The target was the immunity MXAN-0049 protein domain-containing protein.

Target sequence: MNYYFLESQYPRRGFISGGTTFTPELDMNYLAIENPLPEGTTADVELLSTVRNLNVDYFETITGTRHVSDRFKTLLEETKTNTQFIPTTVCYHDGRSVEKTYWTAHQLDRLDVFDYERSEYGRKTVIAASVQQPPRKIVKVVARICLHEERIGEHEFFMLDYINIFKPIISKDFYEVCRKHKLNLNVTEVENVSI

Starting nanobody, numbered sequentially along the chain: EVQLQASGGGLVQAGGSLRLSCAASRSISSAIFLGWYRQAPGKQRELVASINGDGITDYPDSVKGRFAISRDNAENTVYLQMNSLKPEDTAVYYCNTKYNYLPAFWGQGTQVTVSS

This is the structural model for those sequences.
């Protein structure tokens, strides 16, 4: 397949920060928010004390926020992406600011592109309705992922809809663009992931 | 679908100790992160202890040396030992687990109140 999952780039298994604080405070769990955040929203990330020199282009927090360097944001903006970039302050645990500029990448591209005929997966589970979404069935157990690549179209950075995987997908073509611009992104082929 | 049950909170005098427990309904042996967070009235939630899949722990300076996180994979339980408690440690304490590719799962809180 022509797609990767994007992985947190820090060597300690993506263990960089325990979470993100939003201003103004969010009215629900971040992972449940599928609409744009209000204009003027900002974010603060405090790094764990074990992180002494953050120099990556992509990382994730434990609470599920995703963060991109300014260079990565610039490349993403050259693609067909529906991503809201939230101004984000990232600090070491001692209060020092990191040198790179980072953004919270709030992806709004949730694509229904999981191929239920070719994939191997467990039964769907109904999740409760929220103020933003009606009840829907999601897949929580996946042994093999196949995608309807024809339905992806020109999207190069997106989330899977209806599958309990909270990692972004990037195209192999976009990944090679990033490599040519000297970004070192940690990726896993989509077909090699199970949950 | 992972259920977490936090317990062990209560009222304690300043300088005292408490041990919190967080029992998981799913094996924690493959978790990449186990954490304890707290939220005091009028404040946002903050991380106070974590342990990763490699056994590396982390603590903010406000609790370092006083708090210790541990895990018991056989019992699917994570613990927080809190010593030398101060009134400013008064909060609701929450545990969570993180597995790769899945969202973090959160327990309900347990109240810790430290009287002066």
């Amino acid at each position: 397949m022509n797609y990767y999952f994007l992985e947190s780039q820090y060597p300690r298994r993506g263990f960089i920060s325990g979470g993100t604080t939003f201003t103004p405070e969010l009215d629900m769990n971040y992972l449940a928010i599928e609409n744009p955040l209000p204009e003027g929203t900002t974010a603060d990330v405090e790094l764990l004390s074990t992180v002494r020199n953050l120099n990556v282009d992509y990382f994730e927090t434990i609470t599920g926020t995703r963060h991109v360097s300014d260079r990565f944001k610039t490349l993403l903006e050259e693609t067909k992406t529906n991503t809201q970039f939230i101004p984000t302050t990232v600090c070491y645990h001692d209060g020092r600011s990191v040198e790179k500029t980072y953004w919270t990448a709030h992806q709004l591209d949730r694509l229904d592109v999981f191929d239920y005929e070719r994939s191997e997966y467990g039964r769907k589970t109904v999740i409760a309705a929220s103020v933003q979404q009606p009840p829907r069935k999601i897949v929580k157990v996946v042994a093999r992922i196949c995608l309807h690549e024809e339905r992806i179209g020109e999207h190069e950075f997106f989330m899977l809809d209806y599958i309990n995987i909270f990692k972004p997908i990037i195209s192999k073509d976009f990944y090679e663009v990033c490599r040519k611009h000297k970004l070192n992104l940690n990726v896993t082929e989509v077909e090699n992931v199970s949950i | 679908e992972v259920q977490l049950q936090a317990s062990g909170g209560g009222l304690v005098q300043a300088g005292g100790s408490l041990r919190l427990s967080c029992a998981a309904s799913r094996s924690i042996s493959s978790a990449i992160f186990l954490g304890w967070y707290r939220q005091a009235p009028g404040k946002q939630r903050e991380l106070v202890a974590s342990i990763n899949g490699d056994g590396i722990t982390d603590y903010p300076d406000s609790v370092k040396g006083r708090f210790a996180i541990s895990r018991d994979n056989a019992e699917n339980t994570v613990y927080l030992q809190m010593n030398s408690l101060k009134p400013e440690d008064t909060a609701v304490y929450y545990c969570n687990t993180k597995y790769n590719y899945l969202p973090a799962f959160w327990g309900q809180g347990t109240q810790v109140t430290v009287s002066s």

All structures and binding outcomes here were computed, and none was tested by experiment.

## Trial 1: Asp58Val

The binder's Asp58, in CDR2, rested against target Leu48 and Ser49 and formed hydrogen bonds with Ser49 and Thr50. What Asp58Val did, in the prediction, was reduce binding relative to the parent sequence, the best design so far. Valine only leaned on target Thr50, probably losing out because its side chain cannot form hydrogen bonds.

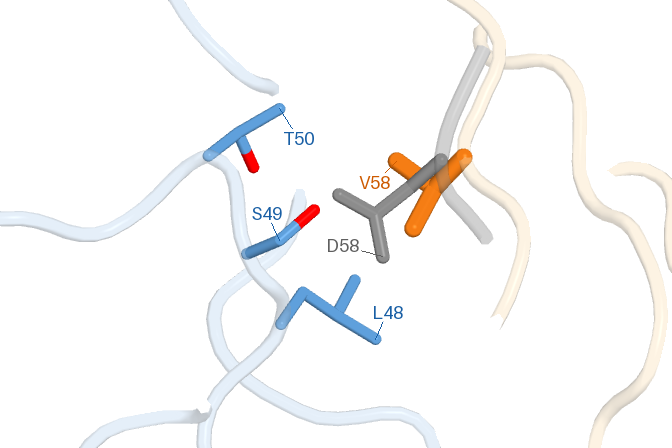
Asp58Val near target Leu48, Ser49 and Thr50, with the old side chain gray, the new one orange and target residues blue. Here and below, any dashes link polar atoms that lie close in one sampled model; only those that persist from model to model count as bonds in the text.

## Trial 2: Pro103Leu

Pro103, in the binder's CDR3, lay against target Phe166. Engineered into the parent sequence, Pro103Leu greatly loosened predicted binding. No reliable bound arrangement emerged. Proline restricts the backbone, so its ring may have held the loop in shape.

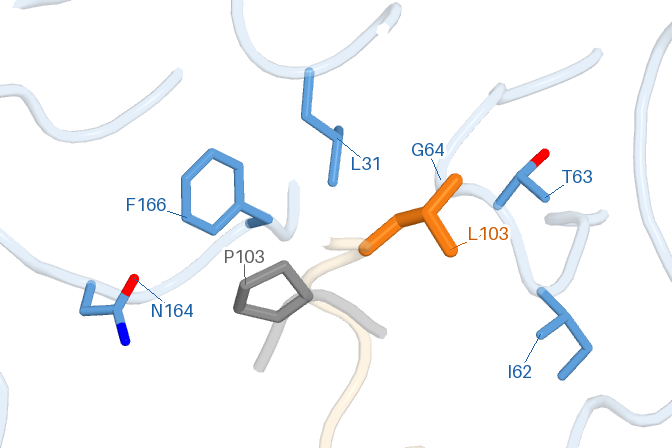
Pro103Leu overlaid on the parent's pose, near target Asn164 and Phe166.

## Trial 3: Ser50Arg and Tyr101Phe

The binder's Ser50, in CDR2, had no stable target contact. Its Tyr101, in CDR3, nestled among target Phe5, Glu7, Ile165, Lys167, Val193 and Ile195, with a hydrogen bond to Glu7 and a backbone-to-backbone one to Phe166. The Ser50Arg/Tyr101Phe variant was predicted to bind far less tightly than the parent sequence. It could not be placed with confidence, and the bulky, charged arginine could have been responsible as easily as the missing hydroxyl.

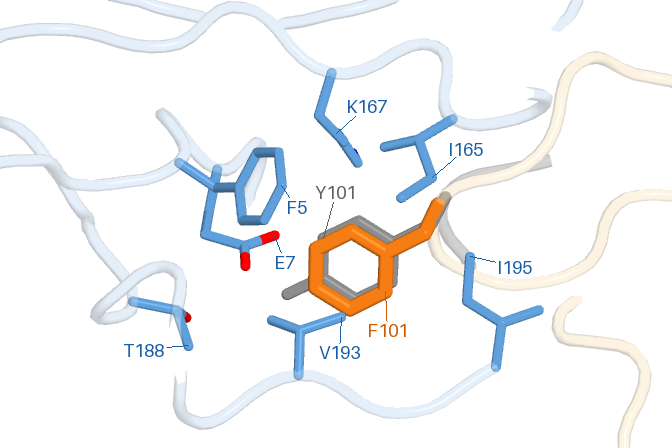
Tyr101Phe among target Phe5, Glu7, Lys167 and Ile195.

## Trial 4: Ile56Leu and Tyr101Leu

The binder's Ile56, in CDR2, grazed target Arg12 and Thr50, while Tyr101 occupied its largely hydrophobic site. Should the binder carry Ile56Leu and Tyr101Leu, its affinity was expected to fall. Leu56 settled against target Thr50. Leu101 kept target Lys167, Val193 and Ile195 but lost Phe5, Glu7, Ile165 and the hydrogen bonds. Leucine may have underfilled the site, though neither replacement was tried alone.

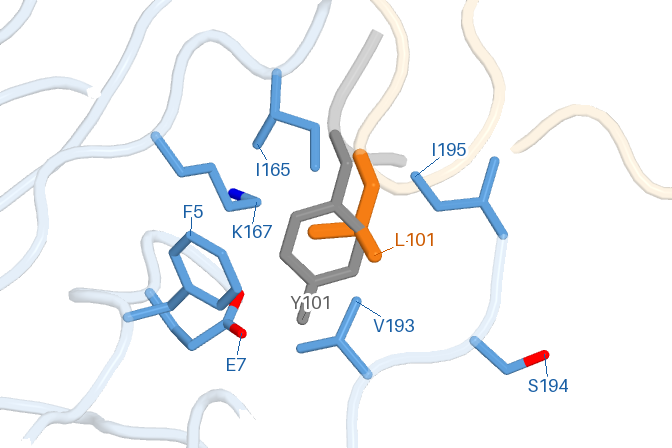
Tyr101Leu near target Lys167, Val193 and Ile195.

## Trial 5: Ala104Thr

Ala104, in the binder's CDR3, only brushed target Ile62. Ala104Thr was classed as affinity-preserving in the prediction, and the parent sequence stayed. Threonine formed a hydrogen bond to the backbone of target Ile62. Elsewhere, binder Tyr37 gained contact with target Thr63, while binder Asp58 stopped packing against target Ser49. The gains and the loss may have cancelled.

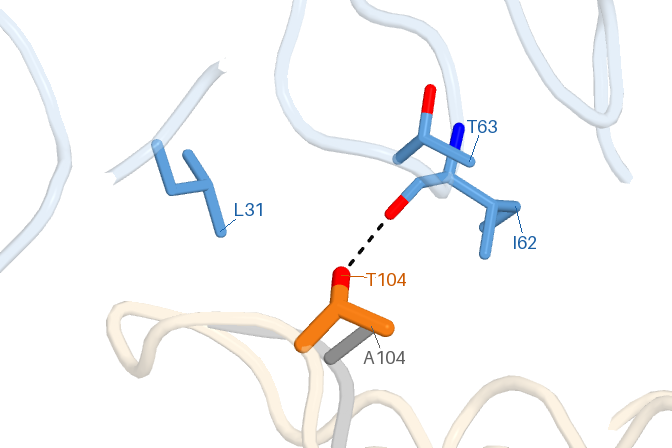
Ala104Thr beside target Leu31, Ile62 and Thr63.

## Trial 6: Asn52Thr

The binder's Asn52, in CDR2, made no lasting contact with the target. Once Asn52Thr was introduced, the binder was predicted to bind more loosely. Threonine just reached target Arg13, which did not explain the decline.

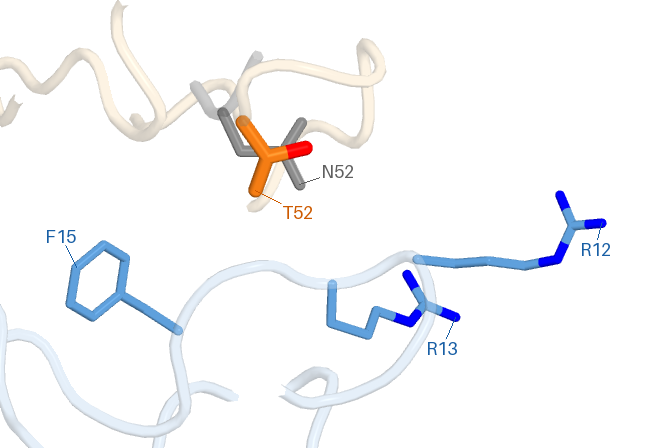
Asn52Thr near target Arg12, Arg13 and Phe15.

## Trial 7: Phe33Ser and Tyr101Lys

The binder's Phe33, in CDR1, sat against target Phe15 and Ile62, and Tyr101 filled the site between target Phe5 and Ile195. What Phe33Ser and Tyr101Lys did together was sharply reduce predicted binding. No dependable complex was found. Plausibly, the pair stripped aromatic rings from hydrophobic patches and brought a positive charge near target Lys167.

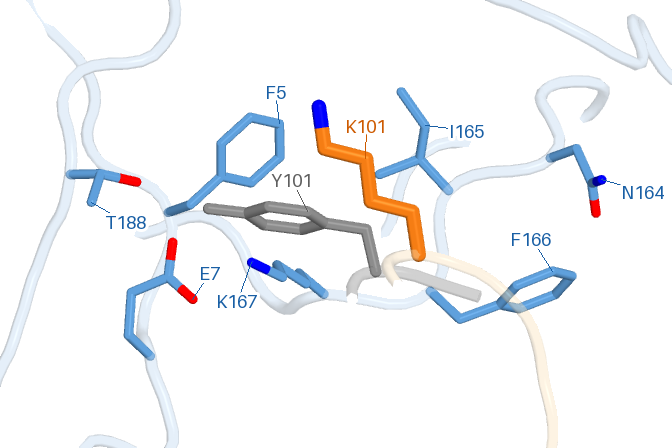
Tyr101Lys near target Phe5, Glu7 and Lys167.

## Trial 8: Pro103Val

This trial returned to binder Pro103, the neighbor of target Phe166. Built into the parent sequence, Pro103Val greatly weakened modelled binding. Its position on the target was again uncertain. Since leucine and valine both failed to substitute, proline's backbone geometry probably mattered more than hydrophobicity alone.

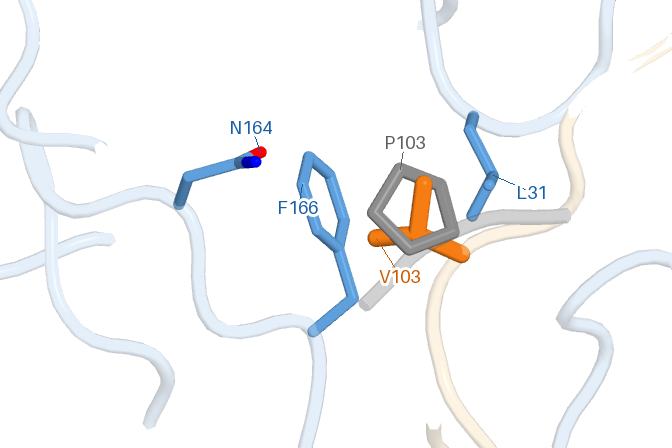
Pro103Val overlaid on the parent's pose, near target Leu31, Asn164 and Phe166.

## Trial 9: Lys98Glu

Lys98, in the binder's CDR3, lay along target Ile62. The Lys98Glu variant was predicted to bind much less tightly than the parent sequence. No trustworthy pose remained. Glutamate offers less hydrocarbon for packing, and its negative charge may have been repelled by nearby target Glu60.

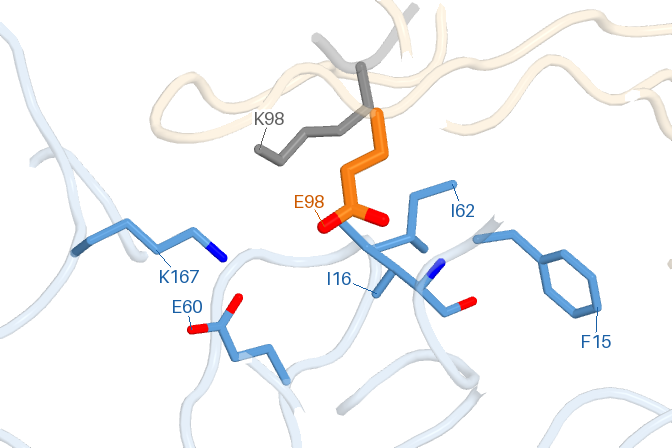
Lys98Glu near target Glu60, Ile62 and Lys167.

## Trial 10: Asn52Trp and Asp58Ser

Binder Asn52 had no steady partner, whereas Asp58 was hydrogen-bonded to target Ser49 and Thr50. With Asn52Trp and Asp58Ser in place, affinity was expected to fall steeply. Trp52 pressed against target Phe15 and Leu48, but Ser58 only skimmed Ser49 and Thr50. The added packing apparently could not offset the lost hydrogen bonds, or the tryptophan was itself disruptive.

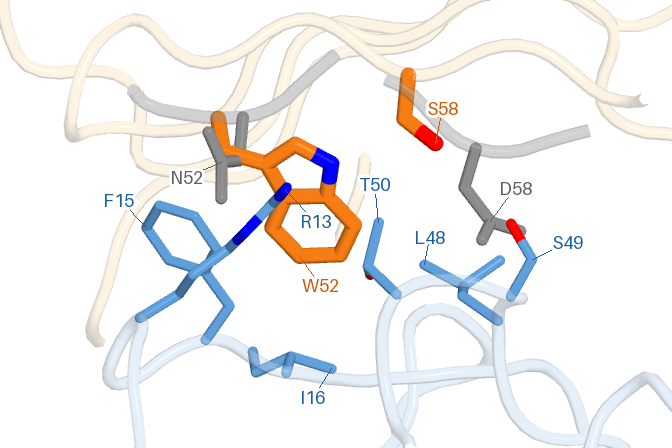
Asn52Trp and Asp58Ser near target Phe15, Leu48, Ser49 and Thr50.

## Trial 11: Ile51Leu and Asp58Tyr

The binder's Ile51, in CDR2, had no persistent target contact, and Asp58 held the target's Leu48 to Thr50 loop. The Ile51Leu/Asp58Tyr variant was classed as affinity-lowering in the prediction. Leu51 likewise stayed clear of the target. Tyr58 kept the packing with target Leu48 and Ser49 but none of the hydrogen bonds. Despite the accompanying replacement, this fitted a preference for aspartate's compact carboxylate.

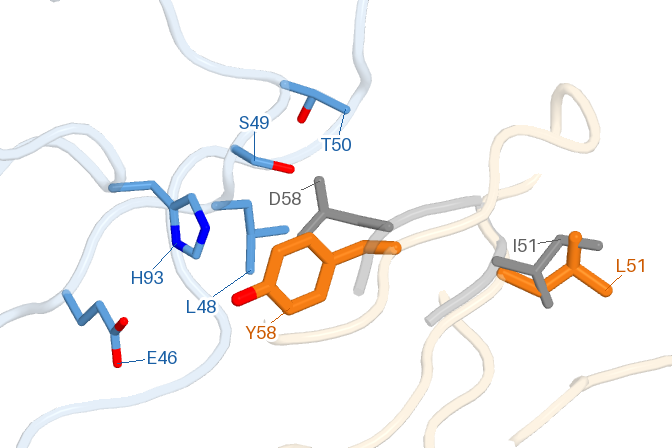
Asp58Tyr and Ile51Leu, with target Leu48, Ser49, Thr50 and His93.

## Trial 12: Ala104Pro

Binder Ala104, which followed Pro103, made only glancing contact with target Ile62. Once Ala104Pro was introduced, the binder was predicted to bind more tightly, and this variant became the parent sequence. Pro104 fitted against target Leu31 and Thr63. Its ring probably added nonpolar contact while stiffening CDR3, which threonine could not do in the same way.

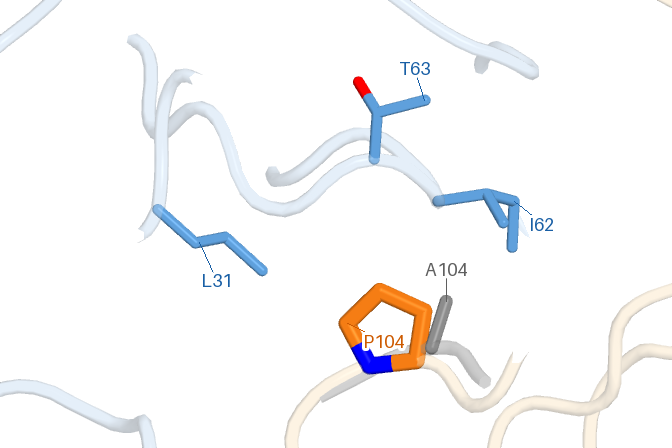
Ala104Pro beside target Leu31, Ile62 and Thr63.

## Trial 13: Ile56Thr

Binder Ile56 lightly touched target Arg12 and Thr50. What Ile56Thr did was reduce predicted binding. Threonine grazed target Arg13 and Thr50, and binder Tyr37 lost its packing against target Gly18. The smaller, more polar side chain may have let the binder shift, though the local contacts explained little.

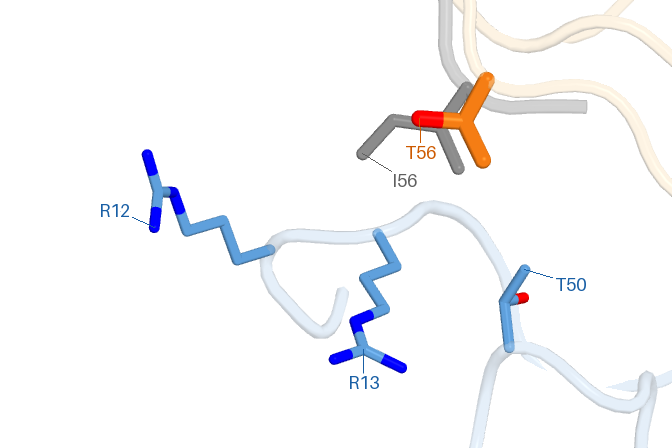
Ile56Thr near target Arg12, Arg13 and Thr50.

## Trial 14: Tyr101Trp

Binder Tyr101 spanned the site from target Phe5 to Ile195 and formed a hydrogen bond with Glu7. Engineered into the parent sequence, Tyr101Trp tightened predicted binding and was carried forward. Tryptophan kept most of the packing and the backbone bond to target Phe166, but gave up Ile165 and the Glu7 hydrogen bond. Binder Asn100 gained a backbone hydrogen bond to target Lys167. The broader ring probably filled the site better, and tyrosine's hydroxyl was evidently dispensable in that setting.

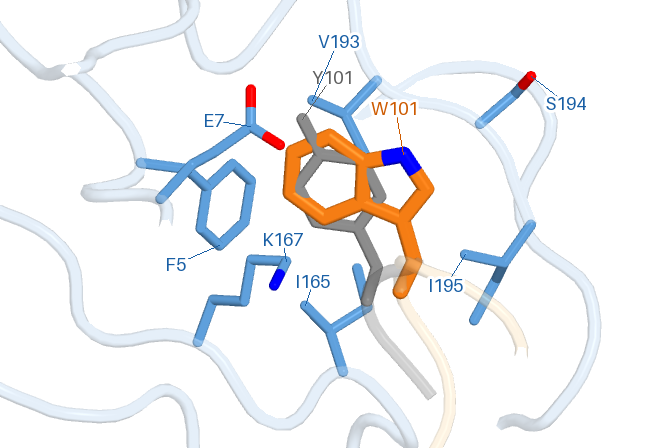
Tyr101Trp among target Phe5, Glu7, Lys167, Val193 and Ile195.

## Trial 15: Tyr59Phe

The binder's Tyr59, in CDR2, barely reached target His93. The Tyr59Phe variant was predicted to bind about as tightly as the parent sequence, which was retained. Phenylalanine made the same faint contact, suggesting that the hydroxyl contributed little. Binder Tyr37 picked up target Thr63, while binder Asp58 lost its packing against target Ser49.

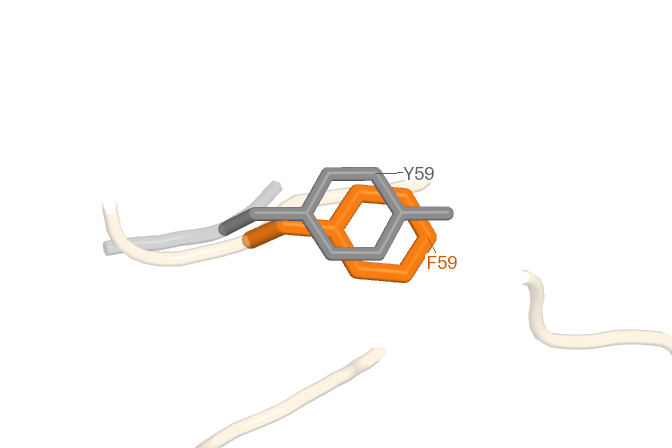
Tyr59Phe, with no target residue close enough to be drawn.

## Trial 16: Phe33Trp and Leu102Glu

Binder Phe33 rested on target Phe15 and Ile62, and Leu102, in CDR3, on target Ile195. Should the binder carry Phe33Trp and Leu102Glu, its affinity was expected to rise, so the pair entered the parent sequence. Trp33 kept both partners and added target Gly18 and Leu48. Glu102 left Ile195 and brushed target Lys140 and Asn164. Binder Asn52 lost a hydrogen bond it had by then formed to the target's Arg13 backbone, and binder Asn100 lost one to target Lys167. Wider aromatic packing was a plausible source of the gain, but glutamate's share could not be separated.

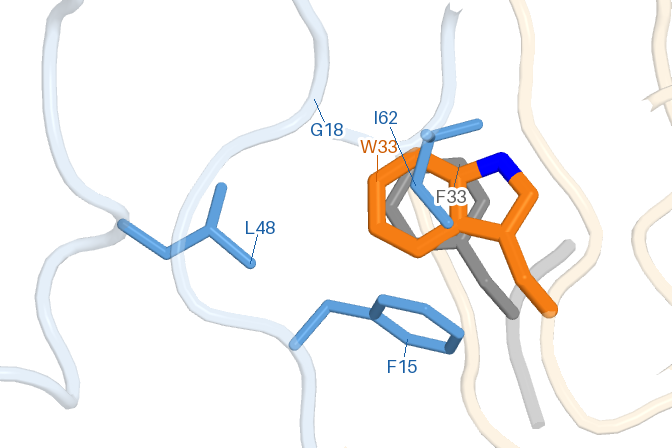
Phe33Trp against target Phe15, Gly18, Leu48 and Ile62.

## Trial 17: Asn52Gln and Asp54Ile

Binder Asn52 now skimmed target Arg13 and Gly14, while Asp54, also in CDR2, lay against Arg13 and formed a salt bridge with it. The Asn52Gln/Asp54Ile variant was classed as strongly affinity-lowering in the prediction. It gave no convincing bound arrangement. Isoleucine could not sustain the salt bridge, a likely cost, although every variant that replaced Asn52 had fared worse.

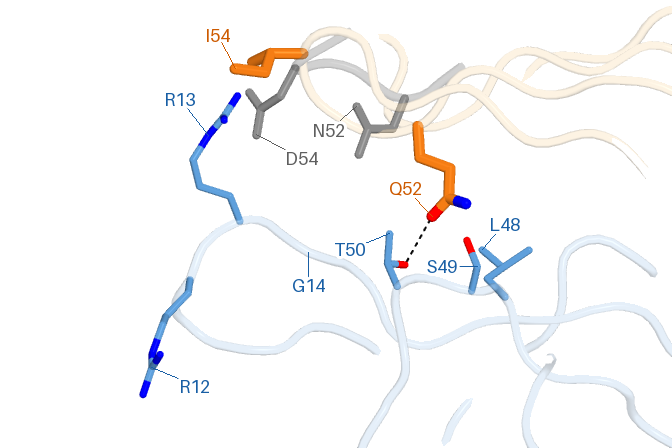
Asn52Gln and Asp54Ile near target Arg12, Arg13 and Gly14.

## What the predictions favored

The best design came from trial 16 and carried Phe33Trp, Tyr101Trp, Leu102Glu and Ala104Pro. Its predicted binding was far better than that of the starting nanobody, and its interface was modelled with confidence.

Final sequence: EVQLQASGGGLVQAGGSLRLSCAASRSISSAIWLGWYRQAPGKQRELVASINGDGITDYPDSVKGRFAISRDNAENTVYLQMNSLKPEDTAVYYCNTKYNWEPPFWGQGTQVTVSS

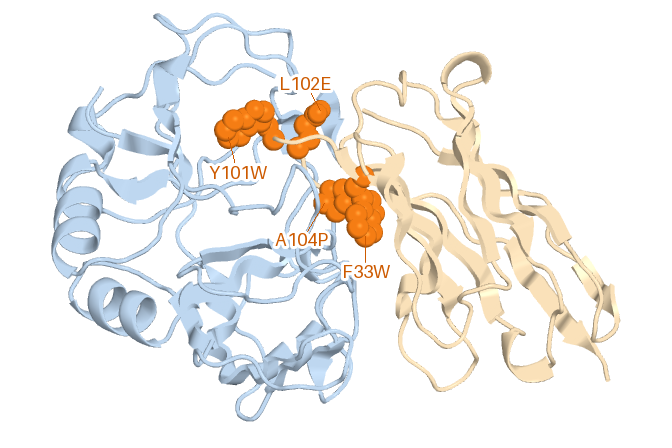
The final complex, with the target pale blue, the binder pale orange and side chains that differ from the start as orange spheres.

The predictions favored large aromatic side chains at the target's hydrophobic patches. Binder Trp101 suited the site formed by target Phe5, Lys167, Val193 and Ile195. Binder Trp33, introduced together with Glu102, covered target Phe15, Leu48 and Ile62. In CDR3, the predictions also favored proline at 103 against target Phe166, proline at 104 against target Leu31 and Thr63, and lysine at 98 along target Ile62.

In CDR2, they favored aspartate at 58 for hydrogen bonds to the target's Ser49 loop and, less certainly, aspartate at 54 opposite target Arg13. Asn52 and Ile56 were best left alone despite their light contacts.

The changes to avoid, by these predictions, were replacing Pro103, reversing the charge at 98 and trading Asp58's hydrogen bonds for packing. Shrinking the aromatic side chains at 33 or 101 also looked unfavorable, although that evidence came only from paired replacements.